The surface covered by the binder lay on the N-terminal helices of an ArsR family transcriptional regulator and a neighbouring stretch near its C-terminus. It mixed leucine, isoleucine and phenylalanine side chains with polar and charged ones. All structures and outcomes here came from a model's predictions, and none from experiment.

Target sequence: MKQLEIFKALSNKTRLEILQWLKDPAVSFPEQIHAGFEVGVCVGEIQRKSGLTQSTVSEYLSILQRAGLVSSTRVGQWTYYKRNEETFIELSKIIESDI

Starting minibinder, 94 residues: KKKKKKKKKKKKKEENEEKARKLIKKLKKKMKRFLRKPDDPKPEEVLIEVSEDMVDILQVADDDNEDIWNELKDLYLEFFKEYKKKLREKKKKQ

Modelled complex:
């Protein structure tokens, strides 16, 4: 059930933080500003900011992706993630707020 | 046999929906409490708690119970619309 996956993905503090960071990546990932955010935020930057292991970050991003909340793009050997705004039509204001 | 199997399936579906409705009532009470004291708990914790409750309710509901899903979706969006409003009003008074 797609709806169940969405709420499961939202039921973790760190996964919510990742979504909030991806809402305004220039604010949250200043070290990637000169490279830009057209395809998203590099997984390495997300790992660095979260302080989590690579395996945990990969698991969390996979959970968000299965729920349709993020999408990934591979450029060379690097993987980038950004919010899937289509999924967030009604929910984006909740994630974008101070909640 | 066929009639007995159909009656047993219908009874199970009614039990699952009744259980989900009781959890929805509990969620509504929790939501009222959050509206009275916005920012206690913190908004991030409120989102997590409401989302966990949504998961619990959806897991007890039957597959393809669109009525329960639509009710939860409307409740979730309506609650957070009001919750954000209450948070803005509290920050204004500070």
């Amino acid at each position: 059930m797609k709806q169940l996956e969405i709420f499961k993905a939202l039921s973790n503090k760190t996964r919510l933080e990742i979504l909030q960071w991806l809402k305004d990546p220039a604010v949250s990932f200043p070290e990637q500003i000169h490279a830009g955010f057209e395809v998203g935020v590099c997984v390495g930057e997300i790992q660095r900011k979260s302080g989590l292991t690579q395996s945990t970050v990969s698991e969390y991003l996979s959970i968000l992706q299965r729920a349709g909340l993020v999408s990934s793009t591979r450029v060379g050997q690097w993987t980038y993630y950004k919010r899937n705004e289509e999924t967030f039509i009604e929910l984006s204001k909740i994630i974008e707020s101070d909640i | 046999k066929k009639k007995k199997k159909k009656k047993k399936k219908k009874k199970k579906k009614e039990e699952n929906e009744e259980k989900a409705r009781k959890l929805i009532k509990k969620l509504k009470k929790k939501m009222k409490r959050f509206l009275r004291k916005p920012d206690d708990p913190k908004p991030e914790e409120v989102l997590i708690e409401v989302s966990e409750d949504m998961v619990d309710i959806l897991q007890v509901a039957d597959d393809d119970n669109e009525d329960i899903w639509n009710e939860l979706k409307d409740l979730y969006l309506e609650f957070f619309k009001e919750y954000k409003k209450k948070l803005r009003e509290k920050k204004k008074k500070q």

The model could not place the starting design on the target with confidence. Each mutant was made from, and compared with, the best design so far, called the baseline. Target residues are labelled as such, and all others belong to the binder.

## Mutant 1

E44D in helix 2 and Y83L in helix 3 reduced predicted binding. One shortened an acidic side chain, and the other exchanged an aromatic ring for a smaller aliphatic group. Neither design had a reliable pose, so contacts could not explain the loss.

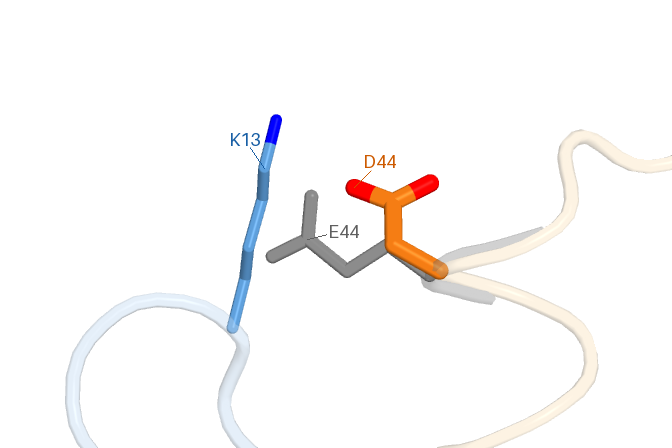
E44D near target K13, with the old binder laid onto the new pose, the old side chain in gray, the new one in orange and the target in blue. Throughout, dashed lines are the polar contacts of just the one model drawn; some don't hold up in repeat predictions, and the text doesn't count them.

## Mutant 2

With V55W in helix 2 and K84Y in helix 3, the design was less likely to bind, by the model. Both mutations introduced bulky aromatic rings, but the placement stayed too uncertain to say what they touched.

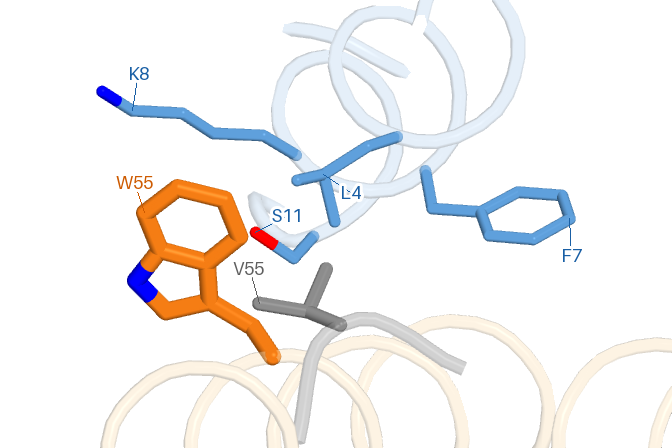
V55W with target L4, F7, K8 and S11.

## Mutant 3

E52R and K84L left predicted binding about unchanged. Reversing a charge on helix 2 while removing one from helix 3 produced no dependable pose, and the starting design remained the baseline.

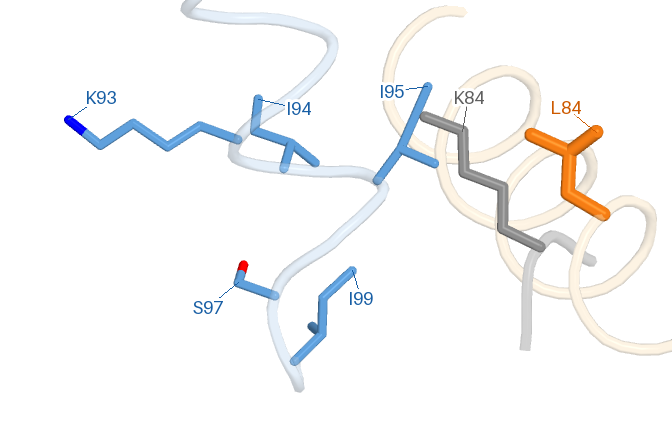
K84L with target K93, I94, I95, S97 and I99.

## Mutant 4

L77S and Y83K, both in helix 3, gave a predicted gain. A confident pose emerged, in which S77 rested against target I94 and K83 had no consistent partner on the target. Removing two hydrophobic side chains may have disfavored competing arrangements of the helix, although neither mutation was tested alone. Both were carried into the new baseline.

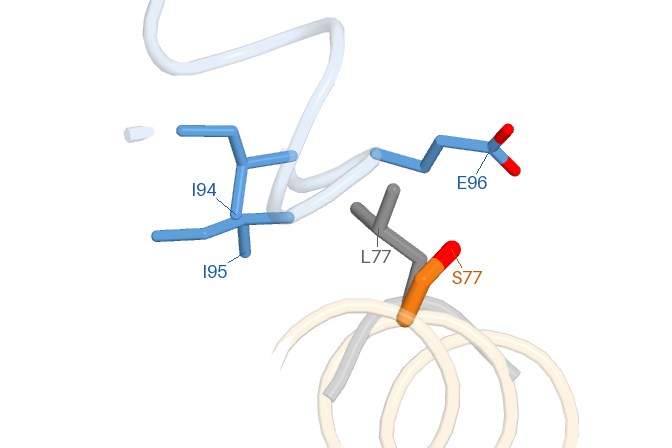
L77S with target I94, I95 and E96, the old binder superimposed on the new pose.

## Mutant 5

Predicted binding was essentially the same after D63Q, in the loop between helices 2 and 3, and K84R. D63 had made no lasting contact, whereas Q63 lay against target M1 and L4. K84 had grazed target D98, and R84 instead donated a hydrogen bond to the backbone of target E96. These added contacts brought no evident net benefit, and neither mutation was kept.

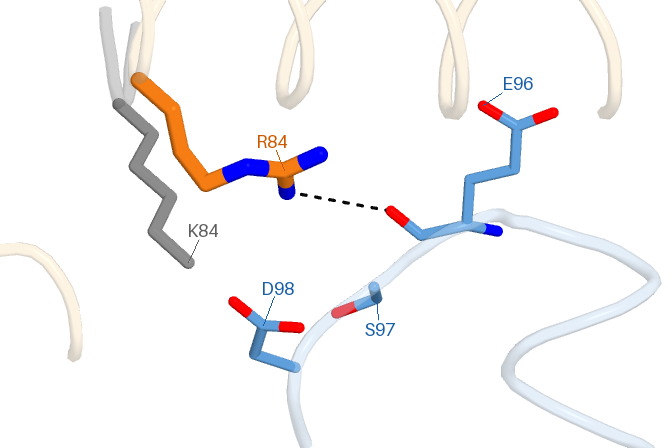
K84R beside target E96, S97 and D98.

## Mutant 6

The loop mutation D62L, combined with F80E and K84Y in helix 3, was expected to reduce affinity. D62 had not engaged the target, while F80 and K84 had only brushed target I95 and D98, respectively. The mutant's pose became uncertain. A carboxylate beside the nonpolar target I95 was one plausible cause, but the three effects could not be separated.

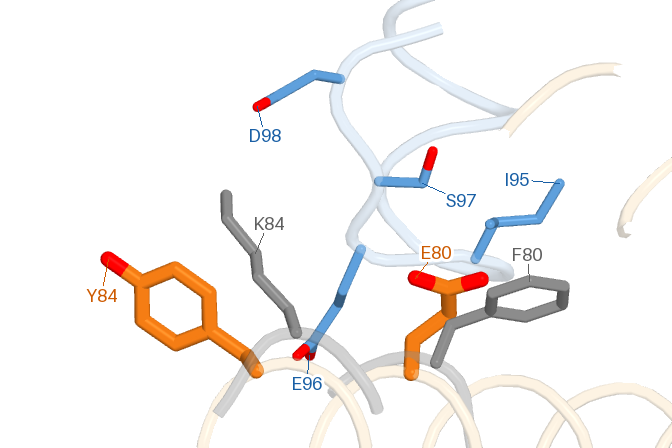
F80E and K84Y with target I95, E96, S97 and D98, the mutant overlaid on the earlier pose.

## Mutant 7

A large predicted loss followed L58K in helix 2 and D63A in the loop. L58 had made a hydrophobic contact with target L4, D63 had lacked a stable partner, and the mutant could no longer be placed reliably. Lysine probably suited that leucine poorly, since covering a charged group costs it favorable interactions with water.

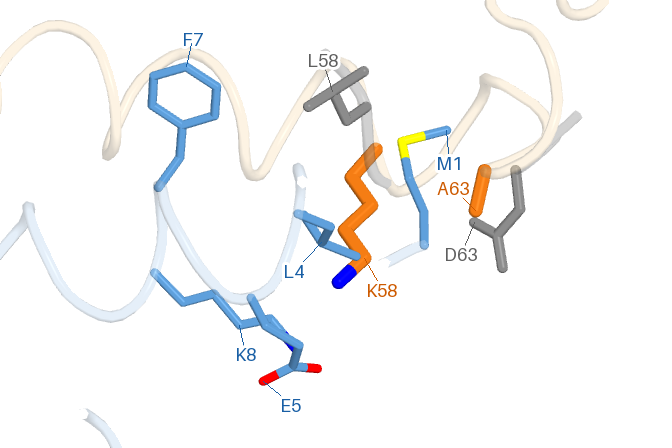
L58K and D63A with target M1, L4, E5, F7 and K8, the mutant overlaid on the earlier pose.

## Mutant 8

Pairing D63A with K73A in helix 3 reduced predicted binding. K73 had leaned on target I94, presumably through the hydrocarbon portion of its side chain, and the mutant had no well-defined pose. Alanine may have been too short to replace that contact, though D63A could not be cleared on this evidence.

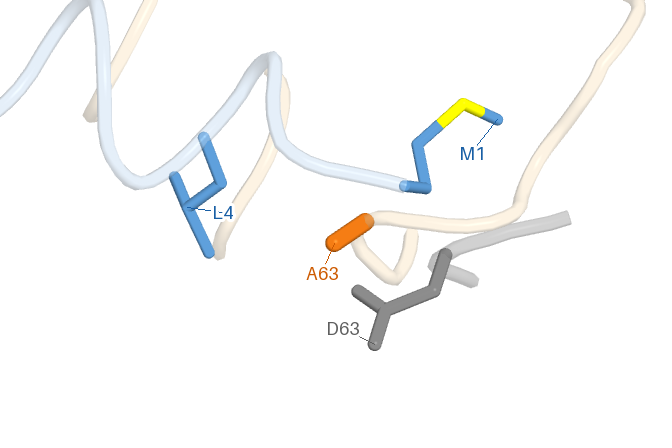
D63A near target M1 and L4.

## Mutant 9

I48Y and V55L, both in helix 2, made binding less likely, by the model. I48 had sat against target S11, N12, K13 and L16, and V55 against target L4, F7 and K8. With both β-branched residues enlarged, confidence in the pose was lost, suggesting that this face of the helix had little spare room.

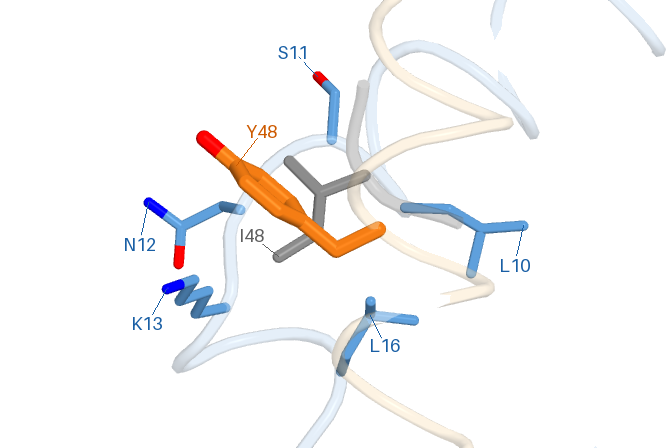
I48Y among target L10, S11, N12, K13 and L16.

## Mutant 10

E44N and I48V in helix 2 greatly improved predicted binding. E44 had only skimmed target L16, whereas N44 settled against it and formed a hydrogen bond with target Q20. V48 kept the contacts with target S11, N12 and K13 but no longer reached target L16. Elsewhere, L58 picked up target Q3, and S51 lost target S11.

A shorter, neutral amide and a smaller hydrophobe one turn away may together have let the helix seat better. Their separate shares were unknown, and both entered the baseline.

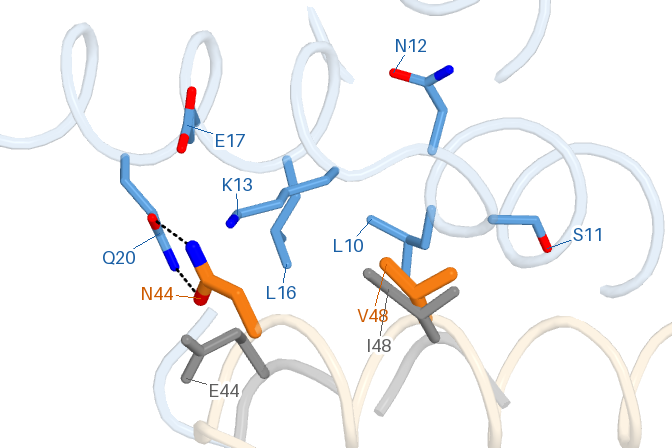
I48V and E44N with target S11, N12, K13, L16, Q20 and their neighbours.

## Mutant 11

K37N in a loop and S77A in helix 3 made no appreciable difference to predicted affinity. Position 37 had no persistent target contact in either form. S77 by now only grazed target I94, as did A77, so the hydroxyl appeared dispensable. The baseline was retained.

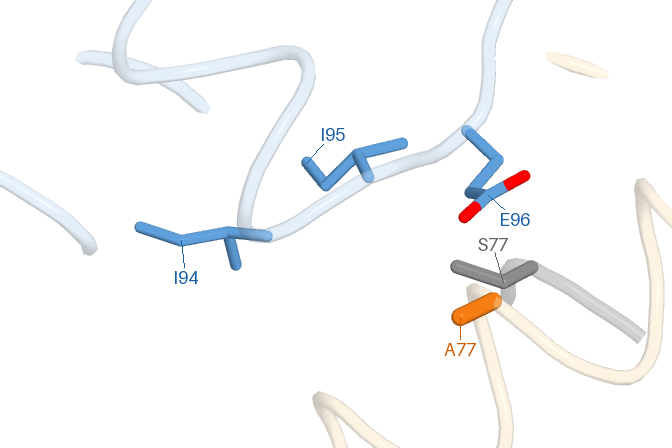
S77A beside target I94, I95 and E96.

## Mutant 12

L47Y in helix 2 and K81Y in helix 3 produced a predicted loss. Y47 preserved leucine's contacts with target L16 and I99 and added a hydrogen bond to the backbone of target D98. Y81, like K81, scarcely reached target E96, and S51 regained target S11. The contacts did not explain the result, since the interface looked richer yet fared worse.

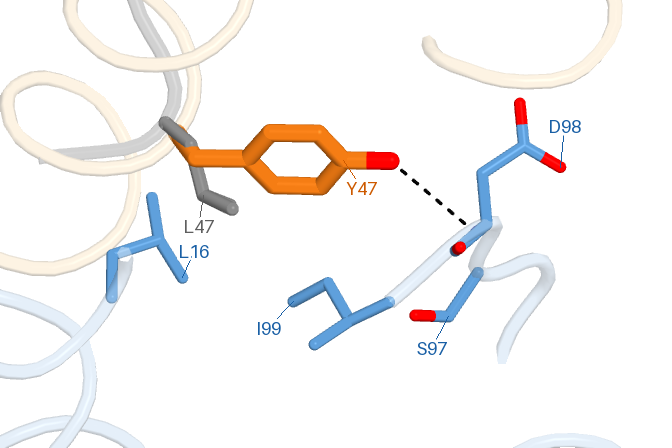
L47Y with target L16, S97, D98 and I99.

## Mutant 13

Predicted binding fell sharply with M54L and L58E in helix 2 plus K81R in helix 3. M54 had lain against target F7 and L58 against target Q3 and L4, while K81 had been marginal at target E96. No trustworthy pose remained. Charges of both signs at position 58 had now accompanied large losses, consistent with a need for a nonpolar residue there, although neither was tested alone.

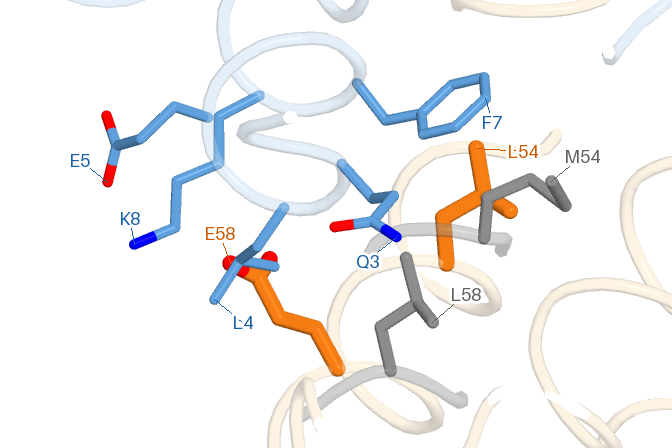
L58E and M54L with target Q3, L4, E5, F7 and K8, the mutant overlaid on the earlier pose.

## Mutant 14

L47M and V55I in helix 2 were expected to reduce affinity substantially. M47 retained target L16 and I99 and also reached target L10. I55 met target L4, F7 and K8, just as valine had. S51 gained target S11 and L58 gained target F7, but Q59 lost target L4, and W69 in helix 3 lost target I94. These chemically conservative mutations may have shifted the helices enough to disturb packing some distance away.

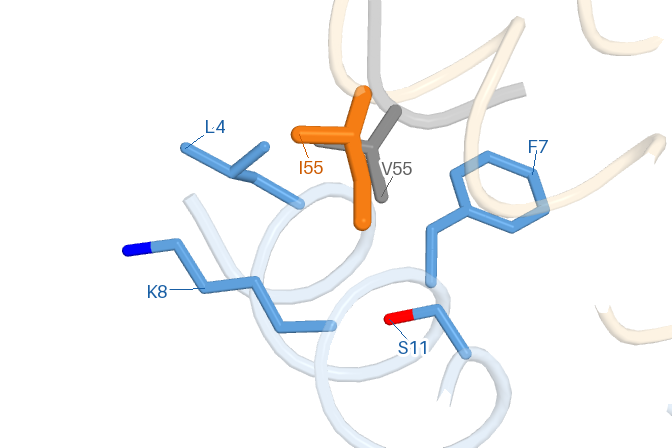
V55I with target L4, F7, K8 and S11.

## Mutant 15

The combination of L47V, V48N and D63F was far less likely to bind, by the model. In the baseline, L47 touched target L16 and I99, V48 touched target S11, N12 and K13, and D63 had come to rest on target L4. The mutant's placement was unresolved. Shorter reach at 47, a partly buried amide at 48 or a bulky ring in the loop could each have contributed.

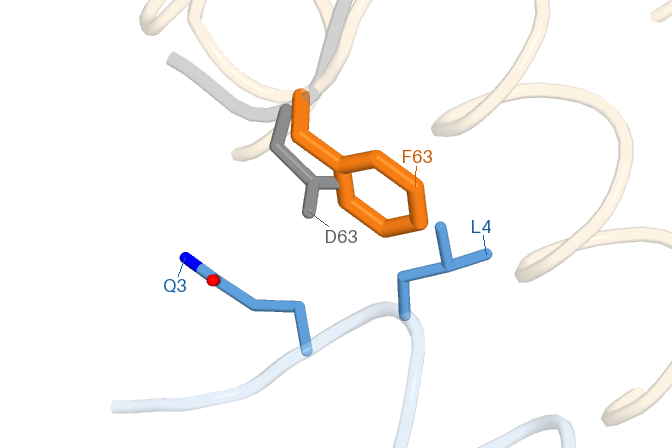
D63F near target Q3 and L4, the mutant overlaid on the earlier pose.

## Mutant 16

D63A in the loop, with K73R and Y76M in helix 3, brought a large predicted gain. A63 stayed against target L4, and R73 against target I94. Y76 had contacted target F7 and I95, whereas M76 contacted target F7 and I94. S51 also recovered target S11.

Flexible methionine may have fitted this hydrophobic patch better than a rigid phenol, and alanine removed a charge beside target L4. No mutation could be credited alone, particularly as D63A had also appeared in two losing mutants. All three joined the baseline.

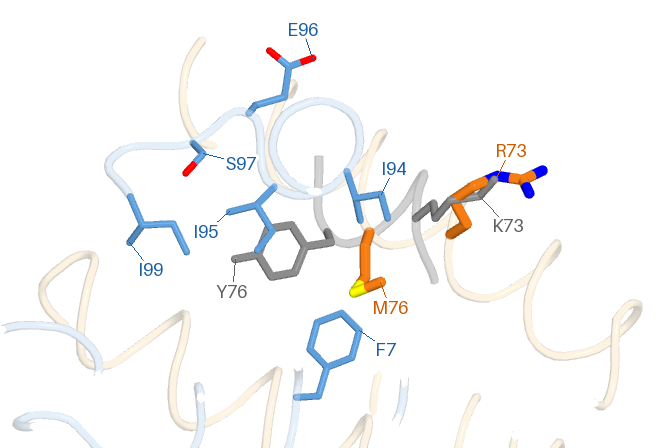
Y76M and K73R with target F7, I94, I95, E96, S97 and I99.

## Mutant 17

E45Q in helix 2 and R73L in helix 3 strongly reduced predicted binding. The faint contact between E45 and target K13 disappeared. L73 still met target I94, but W69 lost both target M1 and I94. Together with the earlier alanine result, this suggested that a long, basic residue at 73 helped position this end of helix 3, though E45Q may also have mattered.

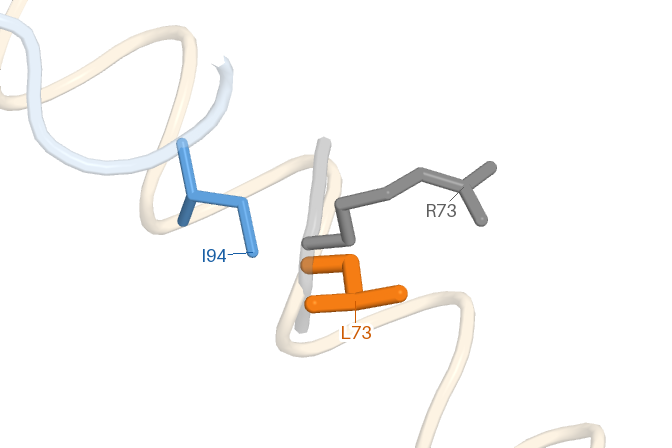
R73L beside target I94.

## Mutant 18

V48T in helix 2, with W69K and F80I in helix 3, led to a large predicted loss. V48 had contacted target S11 and K13, W69 had spanned target M1, Q3, F7 and I94, and F80 had covered target I95 and E96. The model no longer settled on a pose. Losing the broad indole that bridged the target's two terminal regions was a plausible cause, alongside a new hydroxyl at 48 and a missing ring at 80.

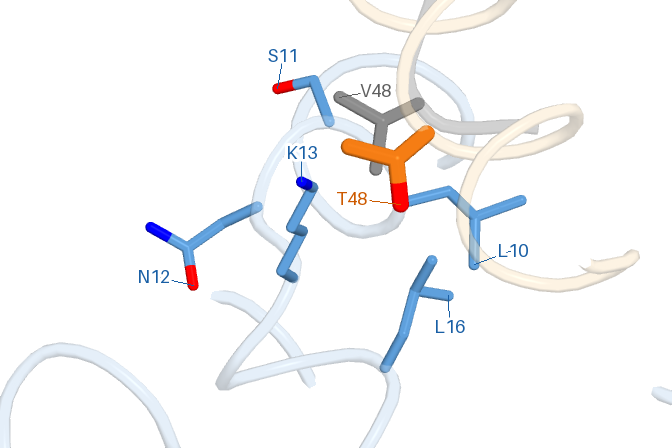
V48T among target L10, S11, N12, K13 and L16.

## Mutant 19

After S51Q in helix 2 and K81Y in helix 3, predicted binding was much reduced. S51 had nestled against target F7, L10 and S11, and K81 had lain along target E96. The mutant could not be positioned with confidence. Glutamine was probably too long for serine's space, but K81Y removed a positive charge near an acid and had appeared in an earlier loss, so either could have been responsible.

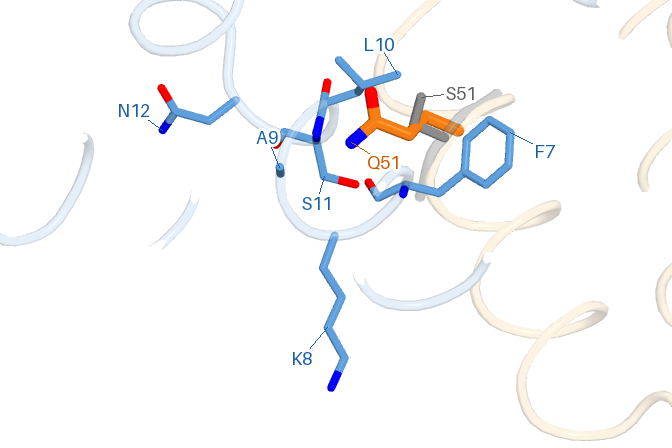
S51Q with target F7 through N12, the mutant overlaid on the earlier pose.

## The final design

Mutant 16 was the best design overall, with a confidently modelled interface and far better predicted binding than the start. It carried E44N, I48V, D63A, K73R, Y76M, L77S and Y83K.

Final sequence: KKKKKKKKKKKKKEENEEKARKLIKKLKKKMKRFLRKPDDPKPNEVLVEVSEDMVDILQVADADNEDIWNELRDLMSEFFKEKKKKLREKKKKQ

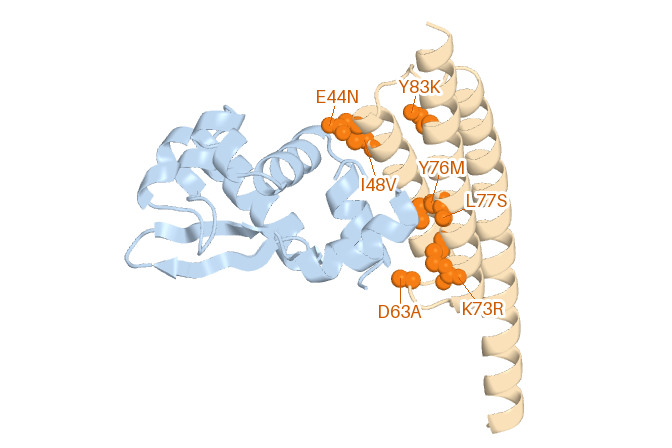
The whole final complex, with the target in pale blue, the binder in pale orange and side chains that differ from the start as orange spheres.

## What the target wanted

The predictions favored a closely fitted, mostly nonpolar face built from binder helices 2 and 3. Because mutations always came in groups, the preferences at single positions remained inferences.

On helix 2, the favored pattern began with a short amide at 44, hydrogen bonded to target Q20, and leucine at 47 against target L16, I95 and I99. Compact side chains followed: valine at 48 against target S11 and K13, serine at 51 against target F7, L10 and S11, and valine at 55 against target L4, F7 and K8. M54 added cover for target F7, while L58, Q59 and the loop residue A63 gathered around target L4.

On helix 3, the model favored a broad aromatic at 69 and a flexible hydrophobe at 76, each linking target F7 and I94. A long, basic side chain at 73 also met target I94, and F80 and K81 extended the interface over target I95 and E96.

The predictions argued against added bulk at 48, 51 or 55, polar residues at 48, charge at 58, 69 or 80, and replacing L47 or the basic residue at 73. Extra hydrogen bonds to the backbone of the target's C-terminal tail came with no predicted gain, so the fit of the central face appeared to matter more than new contacts at its edge.